# Designing a nanobody against a MazF-family toxin

A histidine, set between a glycine and a valine in a surface loop, marks the binding site on our target, a MazF-family toxin from Lentilactobacillus kisonensis. The binder is a nanobody. Nothing here is measured: all structures and binding effects are computational predictions.

Target sequence: MTASMKKNDVGLAYVEFDDGSGGKRRPVLIVEDRGSYYATFSITTKFSSKSKRIQSIYFEIHEWAASGLRRPSWIDVGHVVRLEKTIKIQYIGKLQINDAQRFLKFLKEHYPNNIES

Starting nanobody: QVQLVETGGGLVQPGGSLKLSCAASGSNFNIYQWGWYRQAPGKQRELVATMYFDGETKSEDSVKGRFTISRDNAKNTVYLQMNSLKPEDTAVYYCNAERYVLGLKEYWGQGTQVTVSS

Folding the sequences together gives this model.
Amino acid sequence: MTASMKKNDVGLAYVEFDDGSGGKRRPVLIVEDRGSYYATFSITTKFSSKSKRIQSIYFEIHEWAASGLRRPSWIDVGHVVRLEKTIKIQYIGKLQINDAQRFLKFLKEHYPNNIES
Amino acid sequence: QVQLVETGGGLVQPGGSLKLSCAASGSNFNIYQWGWYRQAPGKQRELVATMYFDGETKSEDSVKGRFTISRDNAKNTVYLQMNSLKPEDTAVYYCNAERYVLGLKEYWGQGTQVTVSS
């Protein structure tokens, strides 16, 4: 029925606020299909307010509009969010090829224990 | 690689508290996202608390206000403080470490039993 999400798809996931007052759609990057859930990275527009250490794990999406995003956006590699497949994710686009290649390089350069993998 | 050993489980009366410890050994304690999961008999393993790379934490709805994840970097240890324990919290509790490098990498401890019973 519902088409499955694939690696590097960009989606909007509805997340209820903790206080029950409503919710907010937030963009995510699909990292991996884990069977019962998707492992995802959060996508954020809030880069400049973060410390330099936190900024160092944010990946800048260059072709964000072509990926379905409405403003300059970053992938937050430090927040793996697990989305149960019962939660509806609205497909809005996918990471463009050049950004995907840059992202792979970013990941290889920013993990000090790459030899463990 | 990181190896994880949970301790601190046991038998406790309803309303009581326990603090679970997850001792990590091996490389680079500070590059992981940390989680506590639990699995009751006949049920799927479920996430109860997360600590993200930047130190932000989240407790899942089933335990919100009662369970808190924390860490001590000097001791390479992650904790789960469990308060106001209920019989439905009875489960094996697992520590989890994860990071993303060319795929998601996860590491699990062997678990520690928590039993809440009068």

Numbering runs sequentially along each chain and follows no antibody scheme. In each round, a script mutates the incumbent, the best nanobody so far, and the variant is compared with it.

Round 1. Gln33→Asn + Asp54→Tyr changes a CDR1 glutamine that hydrogen-bonds to the backbone of target Val80 and a CDR2 aspartate that lies against target Ile54. If both mutations are made, the binder is predicted to bind far worse. No reliable pose emerges. Asparagine may fall short of the backbone, or tyrosine may be too bulky.

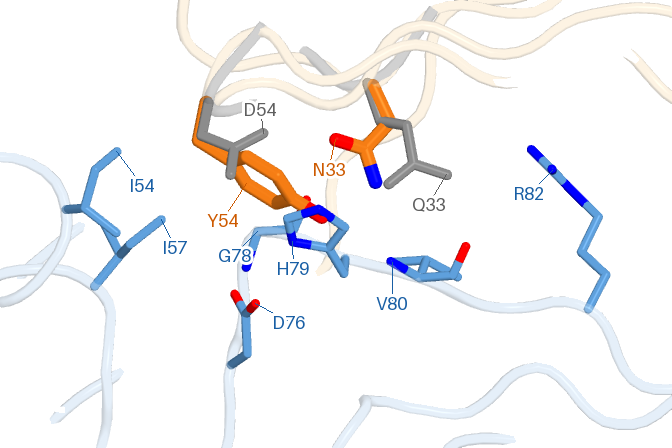
Gln33→Asn + Asp54→Tyr overlaid on the earlier pose near target Ile54 and Val80, with old side chains gray, new ones orange and target residues blue. Throughout, dashed lines are the polar contacts of just the one model drawn; the description keeps to bonds found in a majority of the models.

Round 2. Asn28→Ser alters a CDR1 residue with no lasting target contact. The binder bearing serine is predicted to engage about as tightly as the incumbent, which stays. Serine also finds no steady partner, so there is probably little to gain or lose.

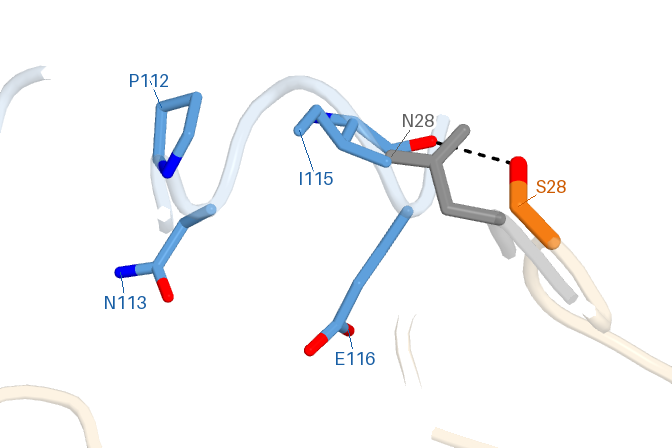
Asn28→Ser with target Pro112 and Asn113.

Round 3. Asp54→Asn + Glu56→Lys replaces two CDR2 acids, one against target Ile54 and one grazing target His79. The binder with this pair is predicted to underperform the incumbent badly. Its placement is uncertain, though adding net positive charge near target Arg53 could be unfavorable.

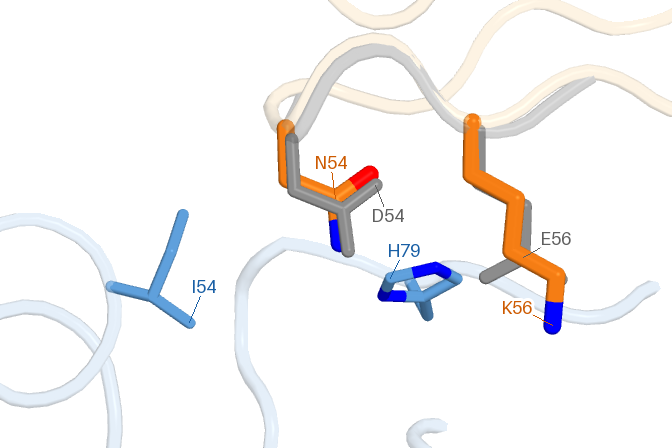
Asp54→Asn + Glu56→Lys overlaid on the earlier pose near target Ile54 and His79.

Round 4. Asn28→His + Tyr52→His changes the same free CDR1 position and a CDR2 tyrosine resting against target His79. Adding these mutations should make predicted binding much weaker. The model settles on no pose. Since position 28 tolerates serine, suspicion falls on the lost tyrosine contact, although it is not tested alone.

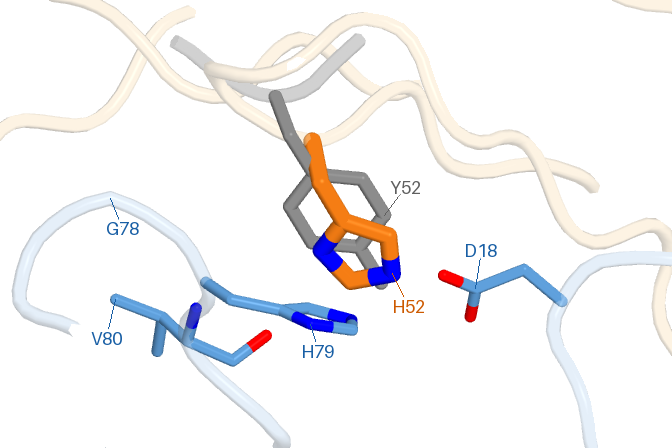
Tyr52→His with target His79 and Val80.

Round 5. Phe53→Trp + Asp54→Phe enlarges two CDR2 residues. The first contacts target Ile57 and Gly78, sharing a backbone hydrogen bond with the glycine, and the second contacts target Ile54. If both are enlarged, the binder is expected to bind worse. No dependable pose results, perhaps because two large rings crowd the loop.

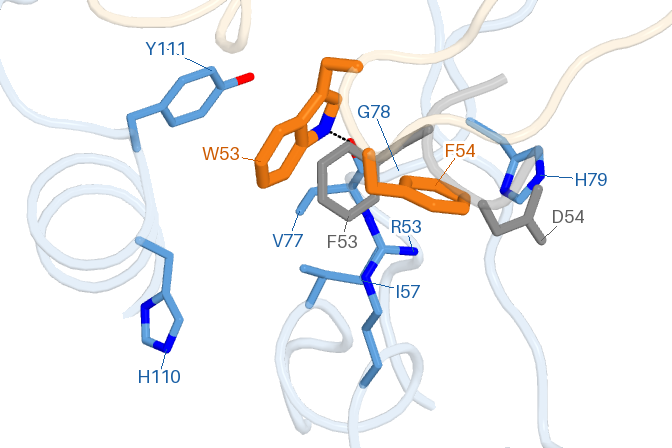
Phe53→Trp + Asp54→Phe with target Ile57, Gly78 and His79.

Round 6. Leu102→Ala trims a CDR3 side chain lying against target Lys108. The binder bearing alanine is predicted to engage about as tightly as the incumbent and is not kept. Alanine only brushes target Lys7, and the pose shifts: binder Phe53, for example, trades target Ile57 for Val80 and Tyr111. Gains and losses apparently cancel.

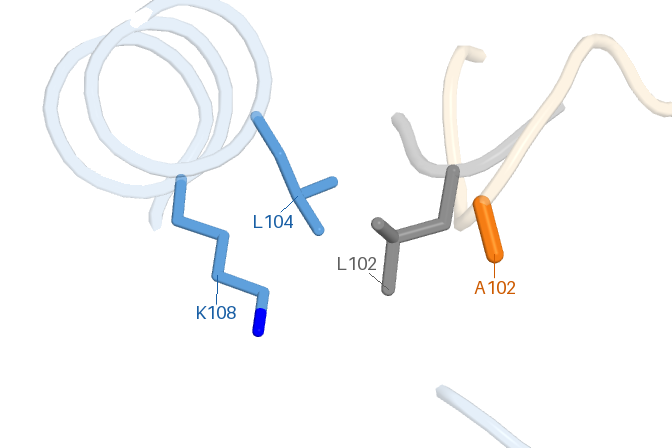
Leu102→Ala with target Leu104 and Lys108.

Round 7. Glu98→Leu + Tyr100→Val changes two CDR3 residues. The glutamate forms a salt bridge with target Arg82, and the tyrosine contacts target Val31, Phe41 and Leu107. The binder with both is predicted to outbind the incumbent and replaces it. Leu98 meets target Val80, while Val100 keeps the contacts with Val31 and Phe41. Binder Leu104 also settles against target Glu32 and Arg34. Compact nonpolar side chains seem to suit this hydrophobic patch, but neither mutation can be credited separately.

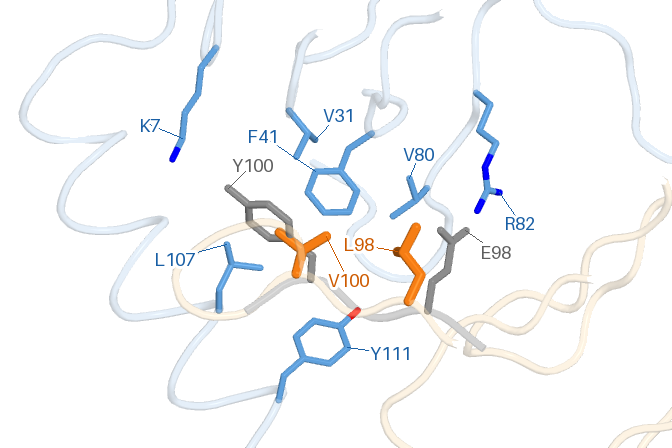
Glu98→Leu + Tyr100→Val with target Val31, Phe41, Val80 and Arg82.

Round 8. Tyr52→Lys + Glu106→Arg replaces the ring against target His79 and a CDR3 glutamate that now forms salt bridges with target Arg34 and Arg82. Adding this pair should greatly weaken predicted binding. The binder cannot be placed reliably. Charge reversal beside two arginines is a plausible cause, though the lysine may contribute.

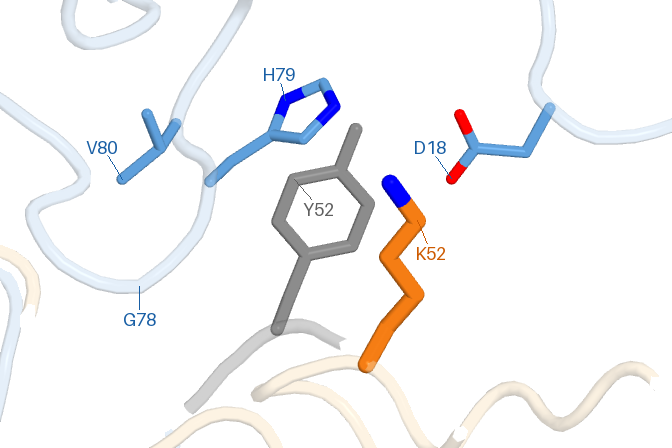
Tyr52→Lys with target Asp18 and His79.

Round 9. Ile31→Asp + Leu104→Asn changes a CDR1 residue skimming target Tyr111 and Pro112 and a CDR3 residue covering target Val31, Glu32 and Arg34. If both are made, the binder is predicted to bind far worse. In a shifted pose, Asp31 grazes target Asn113 and Asn114, and binder Asn104 hydrogen-bonds to target Glu32 but loses Val31 and Arg34. The new bond probably cannot repay the lost nonpolar contact.

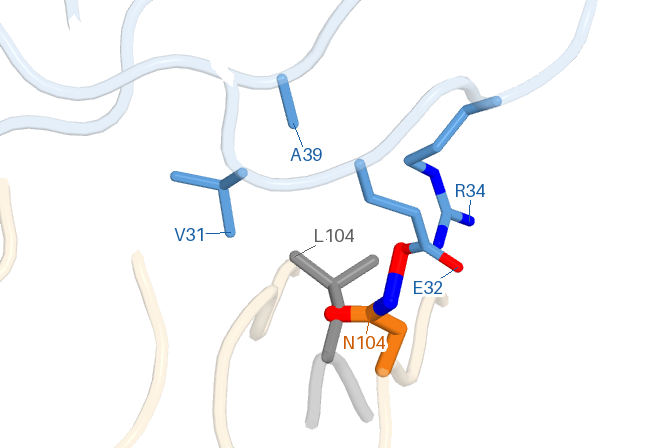
Leu104→Asn with target Val31, Glu32 and Arg34.

Round 10. Tyr52→Gly + Asp54→Met replaces two neighbors of target His79, the first resting against it and the second now hydrogen-bonded to it. The binder bearing both is expected to engage about as tightly as the incumbent, which remains. The pose shifts, and the Gly52 backbone bonds to His79, which binder Gln33, Thr50 and Glu56 also contact. Met54 reaches target Ile57 and makes a backbone hydrogen bond to target Arg53. These contacts may compensate for the missing ring.

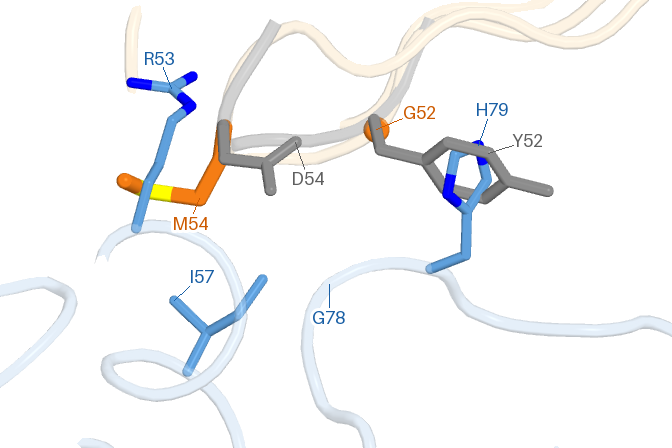
Tyr52→Gly + Asp54→Met near target Arg53, Ile57 and His79, with the old binder overlaid on the new pose.

Round 11. Leu104→Glu puts an acid in place of the leucine covering target Val31, Glu32 and Arg34. The binder with glutamate is predicted to fall far short of the incumbent. No trustworthy pose is found. This single mutation suggests that the position needs nonpolar contact, and repulsion from Glu32 may add to the cost.

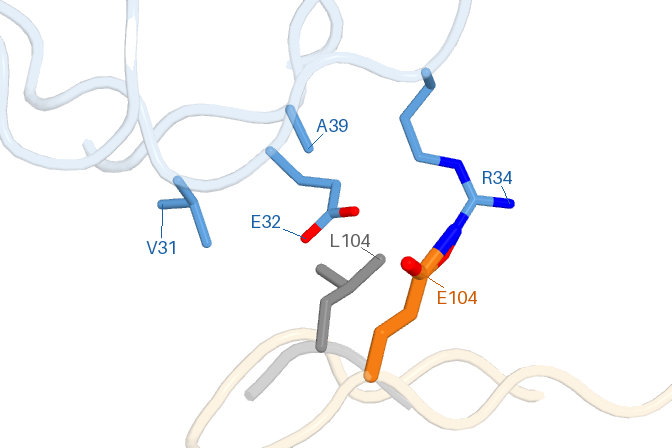
Leu104→Glu with target Val31, Glu32 and Arg34.

Round 12. Ser27→Tyr + Glu56→Pro changes a CDR1 serine at the fringe of target Asn114 and Ile115 and a glutamate now hydrogen-bonded to target His79. Adding both should make predicted binding much weaker. The pose is unresolved. Proline cannot make the glutamate's bond and may distort CDR2, but the tyrosine could also be responsible.

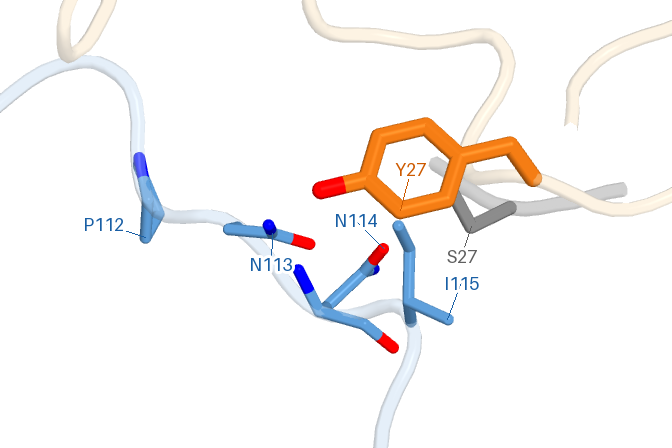
Ser27→Tyr overlaid on the earlier pose near target Asn114 and Ile115.

Round 13. Leu102→Ser replaces a side chain that now lies against the target's Leu104. If this mutation is made, the binder is predicted to bind better, and it becomes the incumbent. Ser102 gains a backbone hydrogen bond to target Lys7, while binder Val101 moves from target Tyr111 to Lys108. A small polar residue may let the loop settle. Alanine brought no gain in an earlier background, so size alone may not explain it.

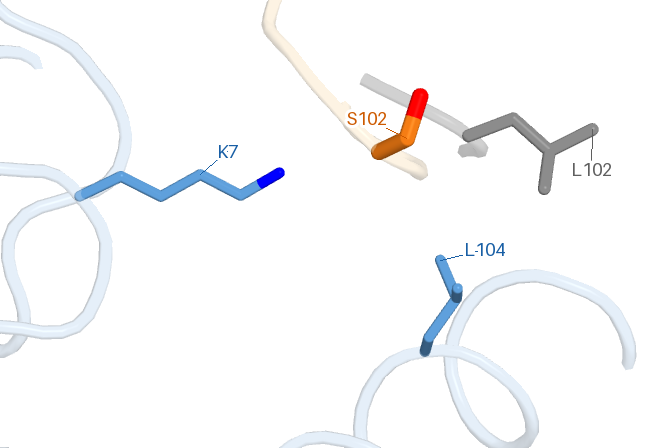
Leu102→Ser with target Lys7 and Leu104.

Round 14. Tyr32→Gly + Leu104→Asn changes a CDR1 tyrosine with no steady target contact and the leucine lying across target Glu32 and Arg34. The binder bearing both is predicted to engage far less tightly than the incumbent. It adopts no convincing pose. This fits the other polar replacements at binder position 104, although glycine might also loosen CDR1.

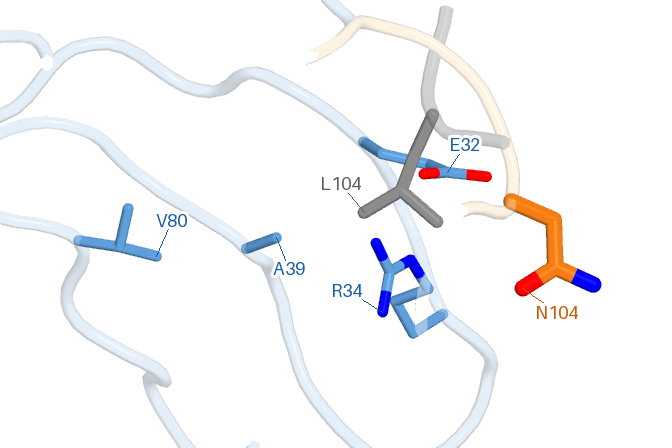
Leu104→Asn with target Glu32 and Arg34.

Round 15. Gly103→Ser adds a side chain where CDR3 brushes target Lys7 and Glu32. The binder with serine is predicted to roughly match the incumbent, so glycine stays. Contact remains just as faint, suggesting room for a small side chain but no useful partner.

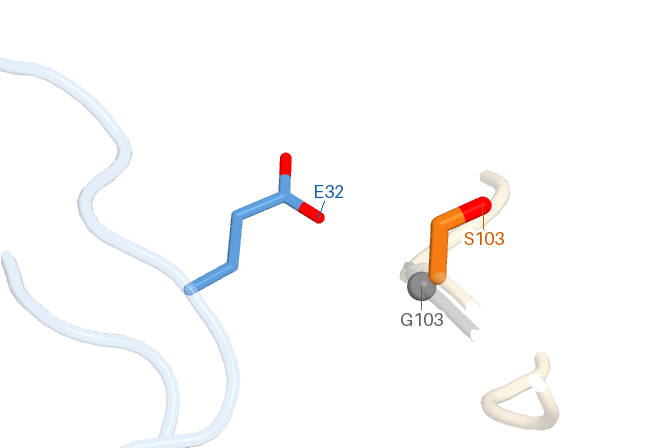
Gly103→Ser with target Glu32.

Round 16. Asn30→Arg changes a CDR1 residue that makes no regular contact with the target. Adding arginine should leave predicted binding about the same, and the incumbent stands. Arg30 also stays free, probably facing solvent. Binder Leu104 loses some contact with target Glu32, at no evident cost.

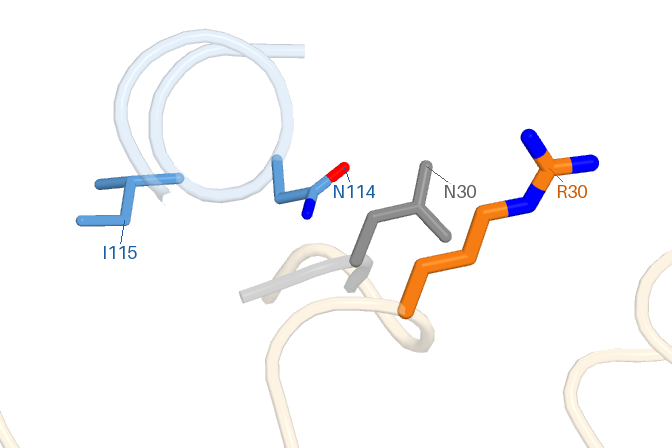
Asn30→Arg with target Asn114 and Ile115.

Round 17. Tyr52→Asn + Leu98→Trp replaces the residues resting against target His79 and Val80, respectively. If both are made, the binder is expected to bind far worse. No credible pose appears. Tryptophan may overfill the space beside Val80, or asparagine may cover His79 poorly.

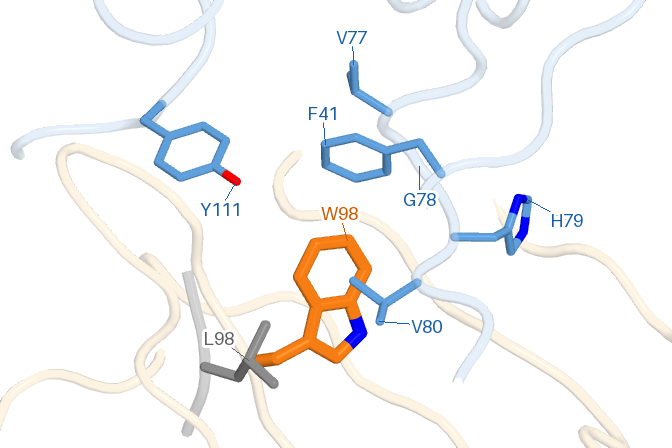
Leu98→Trp with target Phe41 and Val80.

Round 18. Phe53→Leu + Asp54→Leu changes two adjacent CDR2 residues. The phenylalanine contacts target Gly78, Tyr111 and Ile115, while the aspartate touches target Ile54 and hydrogen-bonds to target Arg53 and His79. The binder bearing both leucines is predicted to engage more tightly than the incumbent and succeeds it. Leu53 keeps Tyr111 and the backbone bond to Gly78. Leu54 gives up the His79 bond but keeps its backbone bond to Arg53 and lies against Arg53, Ile54 and Ile57. An aliphatic side chain plausibly suits that helix face, though the two mutations are not separated.

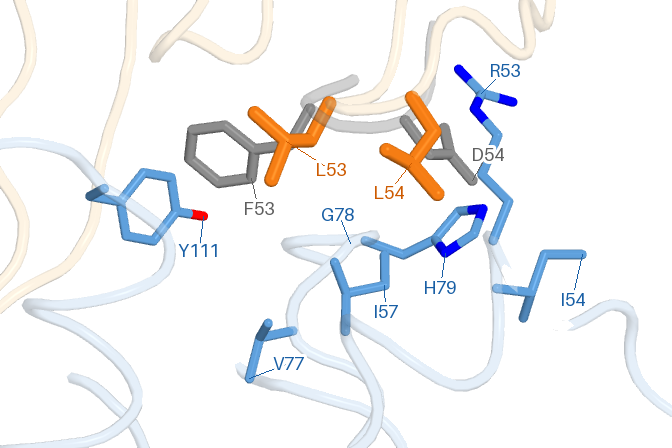
Phe53→Leu + Asp54→Leu with target Arg53, Ile54, Ile57, Gly78 and Tyr111.

The best design overall carries Phe53→Leu + Asp54→Leu + Glu98→Leu + Tyr100→Val + Leu102→Ser. It is predicted to bind far better than the starting nanobody, and its interface is modelled with confidence.

Final nanobody: QVQLVETGGGLVQPGGSLKLSCAASGSNFNIYQWGWYRQAPGKQRELVATMYLLGETKSEDSVKGRFTISRDNAKNTVYLQMNSLKPEDTAVYYCNALRVVSGLKEYWGQGTQVTVSS

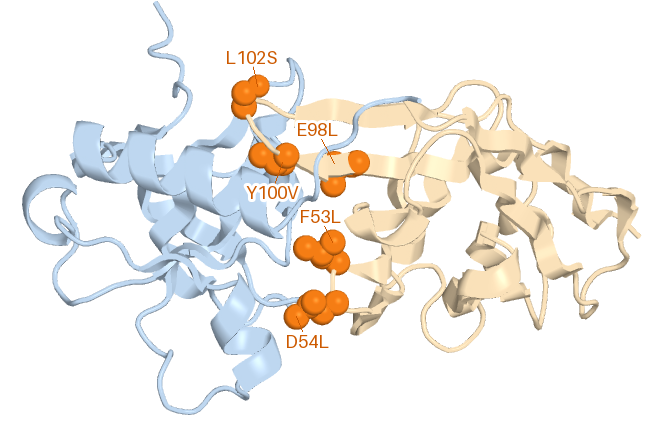
The final complex, with the target pale blue, the binder pale orange and the mutated side chains as orange spheres.

For this target, the predictions favor moderately sized aliphatic side chains: binder Leu53 and Leu54 against the target's Gly78 loop and Ile54 helix, Leu98 against target Val80, Val100 against target Val31 and Phe41, and Leu104 across target Glu32 and Arg34. They favor serine at binder position 102, near target Lys7, and retaining the contacts of Gln33 with the target's Val80 backbone, Tyr52 and Glu56 with target His79, and Glu106 with target Arg34. Binder positions 28, 30 and 103 appear to offer little.

The predictions argue most clearly against a polar or acidic residue at binder position 104. On the weaker evidence of paired mutations, they also discourage large rings at 54 and 98, histidine, lysine or asparagine at 52, lysine or proline at 56, and a positive charge at 106.